# Designing an antibody Fv against a phage tail protein

The target is a phage tail protein from Mucilaginibacter sp.

Target sequence: MNPYIGEIRMTAFDYAPKFWLTCNGMELNIREFNELYEVIGTTYGGDGKETFRLPDLSGRVPIHYGQGEGLSNYPMNQVTGSEFATLHTNTGKPAEGAVYTNETETGLINIQPALAVNFIIATFGAKHYK

Starting Fv, with VH and VL each numbered sequentially: VH: EVQLVQSGPELKKPGASVKVSCKASGYTFTEYAINWVRQAPGQGLEWMGWINTKTGTPTYADDFKGRFVFSLDTSVSTAYLQISSLKAEDTAVYYCERESPTSNWGQGTLVTVSS VL: DIQVTQSPSSLSASVGDRVTITCITSTDIDFYLNWYQQKPGKVPKLLISGASRLQPGVPSRFSGSGSGTDFTLTISSLQPEDVATYYCLQFDPDFDTFGQGTKVEIK

Here is the predicted structure of the unmutated complex.
Amino acid sequence: MNPYIGEIRMTAFDYAPKFWLTCNGMELNIREFNELYEVIGTTYGGDGKETFRLPDLSGRVPIHYGQGEGLSNYPMNQVTGSEFATLHTNTGKPAEGAVYTNETETGLINIQPALAVNFIIATFGAKHYK
Amino acid sequence: EVQLVQSGPELKKPGASVKVSCKASGYTFTEYAINWVRQAPGQGLEWMGWINTKTGTPTYADDFKGRFVFSLDTSVSTAYLQISSLKAEDTAVYYCERESPTSNWGQGTLVTVSS
Amino acid sequence: DIQVTQSPSSLSASVGDRVTITCITSTDIDFYLNWYQQKPGKVPKLLISGASRLQPGVPSRFSGSGSGTDFTLTISSLQPEDVATYYCLQFDPDFDTFGQGTKVEIK
């Protein structure tokens, strides 16, 4: 089955095939991409009159939107998380074996082992049921 | 606004070469493919092939394998069509087209080959 | 390689007539077919994408239908400004193929 307009896929190649664009936050003209706009609107940005934006997955892990039990709420396009975490002791003294860091600047790297791949979004395909 | 501006008309003799330019603006050049389309006088549209603007890899229709070469200069957002060993039958308008839902076309470049 | 047969090659009709142009492909191309209009001396203009999706600003008298191998462009009521040559284009990730065109004239 052909993709739905607005469907996102992962690929191992670094370009988007015909009728797809890279999910890099690019601003698009509504008149040119009116069917995609009808699907995603300004969820990812843009002025809603002449422009809208694609999702920006550069350096980000996608998660399901909404609120799981016992978890925070993540609306569509919520950007969250940080590449660095700051460590502090509760007593103000370094723990034995601790890495001494500036508590107001950079901290420990907070990125799990990861592999970058390409995310693409369909600008052409099956229409959504409205 | 997306624009594709092609180089001006060319008058050439058989056996010469020509290089048509297609300068793009108003969008991220490397995110969209460029097609090349030929139209001989009084004839229909003929798809020549396309070039992947991110990788620079061309694909040619069978009738255009050989004397026709697609290339890019991404530093100036420009695609090129080079035709070598020109023949009278190469007389045509040559279009570049940005592949997208709206299909943006250059204004066309007339190449005339006559002795 | 995919063959695209467009018919008729030309037609002449009166203002207000219903005009039908057909493209038949040698293999099933689902809905990956576009229709273009080229008025004399002008660059081609996309009318319909994906067999049936009317482009913004195109008059509603234009419509496209079909899927698989048989595709139709219809002008429900021909107008003087519709004098042009119409092309279908089959497209896929590797190759595109134009039909030979249909010249529409007003008699």

All structures and binding changes here are computed predictions, unconfirmed by measurement.

## Round 1: VH Y to F at position 32; VL Y to N at position 32

VH Y32 rests against target L21, M26 and F33. VL Y32 touches target N2 and F124, hydrogen-bonding to N2. Is this variant's binding better, worse or the same?

Prediction: Better. It becomes the current lead.

VH F32 keeps the same hydrophobic partners, which may not need a hydroxyl. VL N32 keeps only the hydrogen bond, and VH E99 loses its salt bridge to target K18. Either substitution could supply the gain.

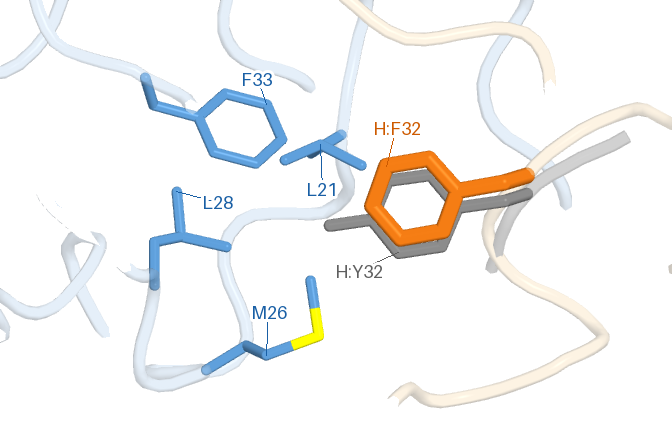
VH Y to F at position 32 (old gray, new orange) beside target L21, M26 and F33 (blue). Only one of the repeated predictions is pictured each time, with dashes for its possible hydrogen bonds; the discussion ignores those that don't recur across predictions.

## Round 2: VH K to I at position 54; VL D to R at 30, N to G at 32

VH K54 lies against target Y15, while both VL residues hydrogen-bond to target N2. Any binding benefit?

Prediction: None. The combination is a large liability, and the lead stands.

The model cannot place this variant reliably. Disturbing both bonds to target N2 is one possible cause.

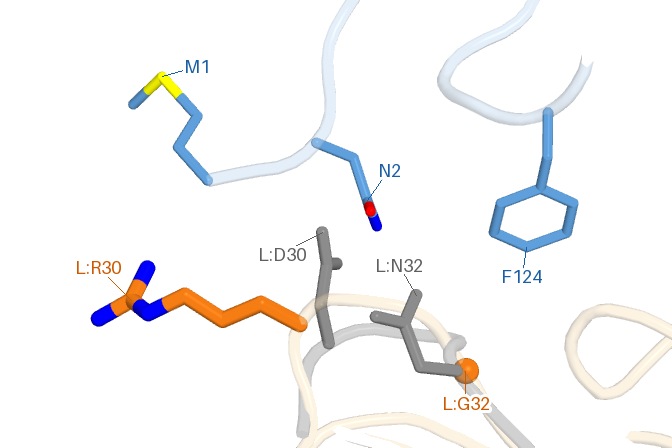
VL D to R at position 30 and N to G at 32, overlaid on the earlier pose near target N2.

## Round 3: VH T to I at position 102; VL F to N at 31

VH T102 touches target E32, and VL F31 covers target N2, F124 and G125. Does the variant bind less or more avidly?

Prediction: Far less avidly. Neither substitution is kept.

No dependable binding arrangement emerges, so contacts cannot explain the drop.

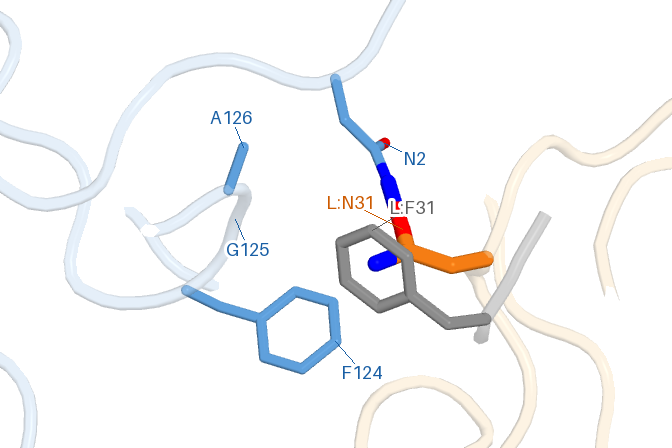
VL F to N at position 31 beside target N2, F124 and G125.

## Round 4: VH E to V at position 31, N to Q at 52

VH E31 lies against target M26, and VH N52 grazes target Y15. A help, a hindrance or neither?

Prediction: A help. Both enter the current lead.

VH V31 offers target M26 a nonpolar partner, and the longer VH Q52 meets target Y15 more fully; either may contribute. VH E99 regains its salt bridge, and VH K54 hydrogen-bonds to the target's D14 backbone.

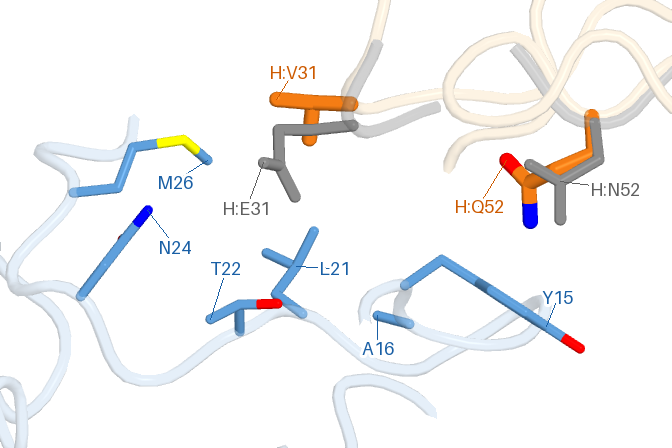
VH E to V at position 31 and N to Q at 52 beside target M26 and Y15.

## Round 5: VH E to M at position 99, T to I at 102; VL D to E at 94

VH E99 salt-bridges target K18 and touches target F19. VH T102 meets target E32, while VL D94 has no steady partner. Is binding now more or less avid?

Prediction: Apparently neither; binding looks about unchanged. The lead stays.

VH M99 lies against target K18, VH I102 still meets target E32, and VL E94 grazes K18. The lost salt bridge may be offset by VL R53 escaping the like charge of target K127.

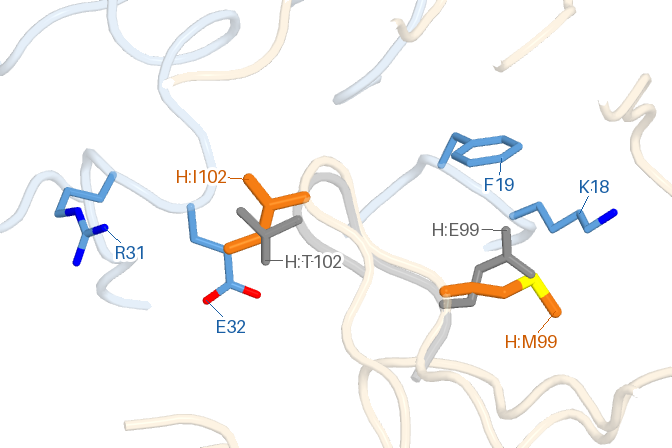
VH E to M at position 99 and T to I at 102 beside target K18 and E32.

## Round 6: VH T to S at position 28, E to M at 99; VL F to N at 31

VH T28 makes no lasting contact, VH E99 pairs with target K18, and VL F31 covers target N2 and F124 through A126. Better, worse or the same?

Prediction: Worse. The lead is unchanged.

VH S28 remains unengaged, and VH M99 touches target K18 without a salt bridge. VL N31 trades ring packing for a hydrogen bond to target N2. Lost hydrogen bonds from VL D30 and R53 may contribute to the decline.

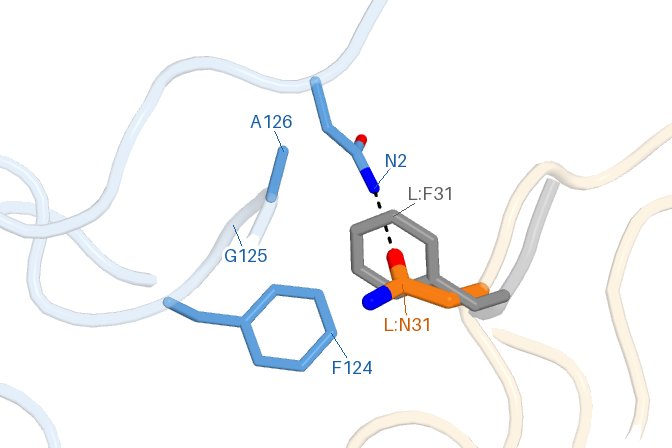
VL F to N at position 31 beside target N2 and F124 through A126.

## Round 7: VL F to N at position 31, P to E at 93

VL F31 covers that same patch, and VL P93 brushes target K18. Any benefit here?

Prediction: None. The pair is a large liability and is dropped.

VL N31 only grazes target N2, and VL E93 finds no steady partner. Packing lost without a replacement bond may be the cost.

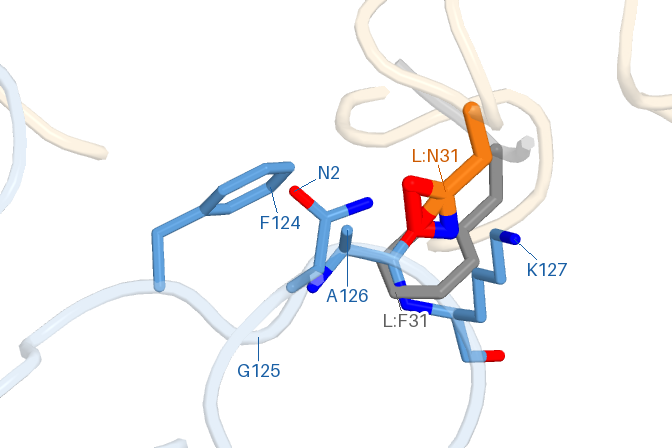
VL F to N at position 31 beside target N2 and F124 through K127.

## Round 8: VH T to I at position 102; VL P to E at 93

VH T102 meets target E32, and VL P93 skims target K18. Does this variant bind less or more avidly than the current lead?

Prediction: Less avidly. The lead holds.

VH I102 keeps its contact, VL E93 makes no steady one, and VH K54 loses its backbone bond. Proline's rigidity may help shape the VL loop.

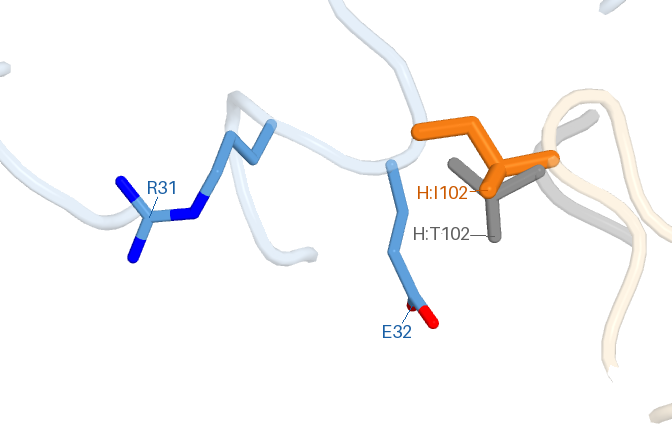
VH T to I at position 102 beside target R31 and E32.

## Round 9: VH A to I at position 33, E to M at 99, T to I at 102

VH A33 has no stable contact, VH E99 engages target K18 and F19, and VH T102 meets target E32. Your verdict: help, hindrance or neither?

Prediction: A help. All three join the current lead.

VH I33, M99 and I102 rest against target K18, F19 and E32 respectively, and VH S100 gains a hydrogen bond to E32. Isoleucine reaching lysine's hydrocarbon stem may explain the contrast with round 5, although that variant also differs at VL 94.

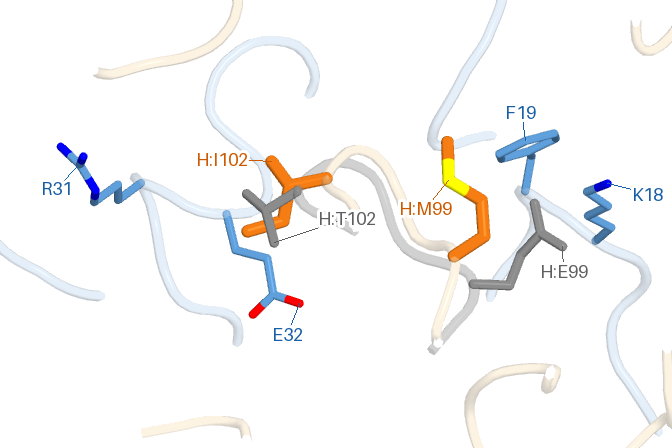
VH E to M at position 99 and T to I at 102 beside target K18, F19 and E32.

## Round 10: VL F to N at position 31, P to E at 93

VL F31 still covers target N2 and F124 through A126, while VL P93 now lacks steady contact. Is binding more or less avid afterward?

Prediction: Less avid, it seems. Both are discarded.

VL N31 hydrogen-bonds to target N2 as VL D30 lets go, and VL E93 merely brushes target K18. The cost could lie in packing or loop shape.

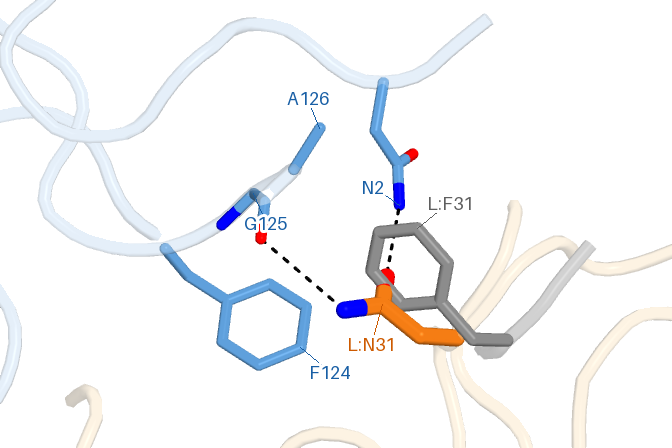
VL F to N at position 31 beside target N2 and F124.

## Round 11: VH S to K at position 100, P to I at 101

VH S100 hydrogen-bonds to target E32, and VH P101 rests on target F33. Is the variant better, worse or the same?

Prediction: Worse. The lead remains.

Both larger side chains touch target F19, and VH I101 also reaches target F124. These contacts apparently cannot replace the original pair.

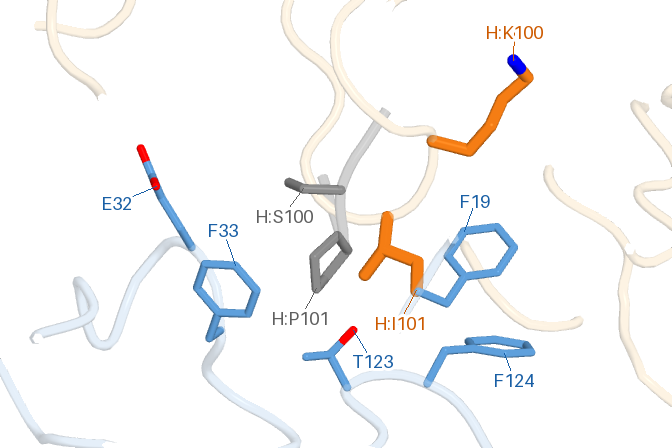
VH S to K at position 100 and P to I at 101 beside target F19, E32, F33 and F124.

## Round 12: VH R to Y at position 98; VL F to M at 31

VH R98 salt-bridges target E32, and VL F31 spans target N2 and F124 through A126. Any binding benefit?

Prediction: None. This is a large liability, so neither is kept.

VL M31 preserves most contacts. Uncharged VH Y98 hardly reaches target E32, and VH S100 loses its bond there. These losses probably outweigh new contacts from VH Y27.

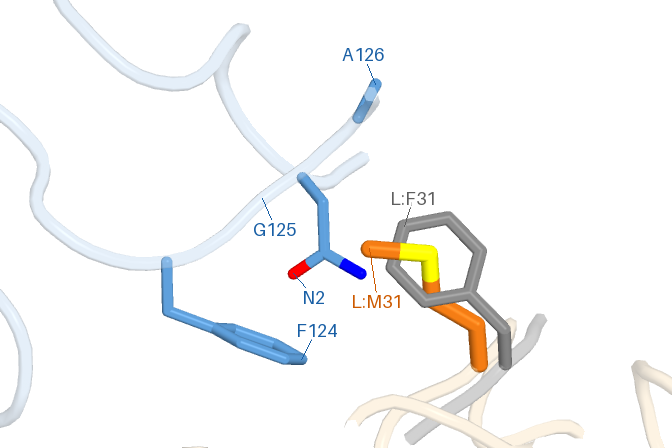
VL F to M at position 31 beside target N2, F124 and G125.

## Round 13: VL F to L at position 31, N to H at 32

VL F31 spans the same patch, and VL N32 hydrogen-bonds to target N2. Does the variant bind less or more avidly?

Prediction: Far less avidly. The lead stands.

VL H32 keeps the bond and touches target F124, which VL L31 only grazes. VH S100 loses its bond to target E32. Leucine may suffer from offering neither broad packing nor a polar group.

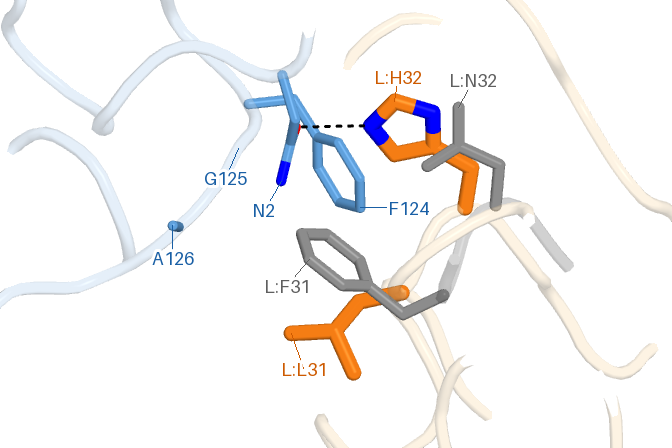
VL F to L at position 31 and N to H at 32 beside target N2 and F124.

## Round 14: VH I to M at position 33; VL F to N at 31, Q to V at 55

VH I33 touches target K18, VL F31 covers target N2 and F124 through A126, and VL Q55 has no steady partner. Help, hindrance or neither?

Prediction: A help. This becomes the current lead.

VL N31 replaces VL D30 in bonding to target N2, while VL V55 stays unengaged. VH M33 grazes target A16 and K18. VH W50 and M99 now lie against K18, and VH P101 against target E32. This repacking may help, but no substitution can be credited alone.

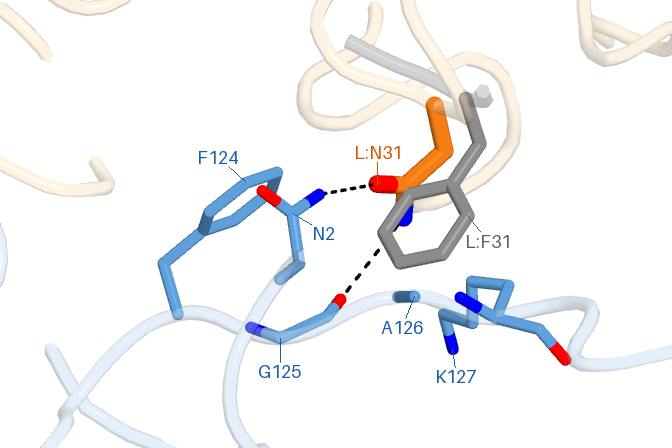
VL F to N at position 31 beside target N2 and F124 through K127.

## What this target wants

The round 14 design is the overall best, predicted to bind far better than the start: VH: EVQLVQSGPELKKPGASVKVSCKASGYTFTVFMINWVRQAPGQGLEWMGWIQTKTGTPTYADDFKGRFVFSLDTSVSTAYLQISSLKAEDTAVYYCERMSPISNWGQGTLVTVSS VL: DIQVTQSPSSLSASVGDRVTITCITSTDIDNNLNWYQQKPGKVPKLLISGASRLVPGVPSRFSGSGSGTDFTLTISSLQPEDVATYYCLQFDPDFDTFGQGTKVEIK

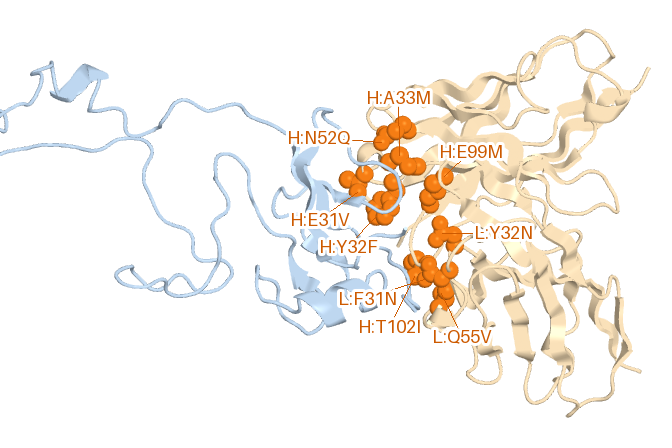
The final complex, with target pale blue, binder pale orange and substituted side chains as orange spheres.

Around target E32, the predictions favor a positive charge at VH 98, a small hydrogen-bonding residue at VH 100, and packing from VH P101 and I102. Target K18 suits acidic VL D96, with VH W50 and M99 alongside.

They also favor nonpolar partners for hydrophobic spots: VH V31 for target M26, VH F32 for target F33, and VL F91 for target F19 and F124. VH Q52, K54 and T55 flank target Y15, while the amides of VL N31 and N32 hydrogen-bond to target N2.

The predictions discourage removing the VH R98 charge, enlarging VH 100 and 101 together, or placing glutamate at VL 93, though each is tested only in combination. VL 31 depends on context: asparagine appears in four losing variants as well as in the best design.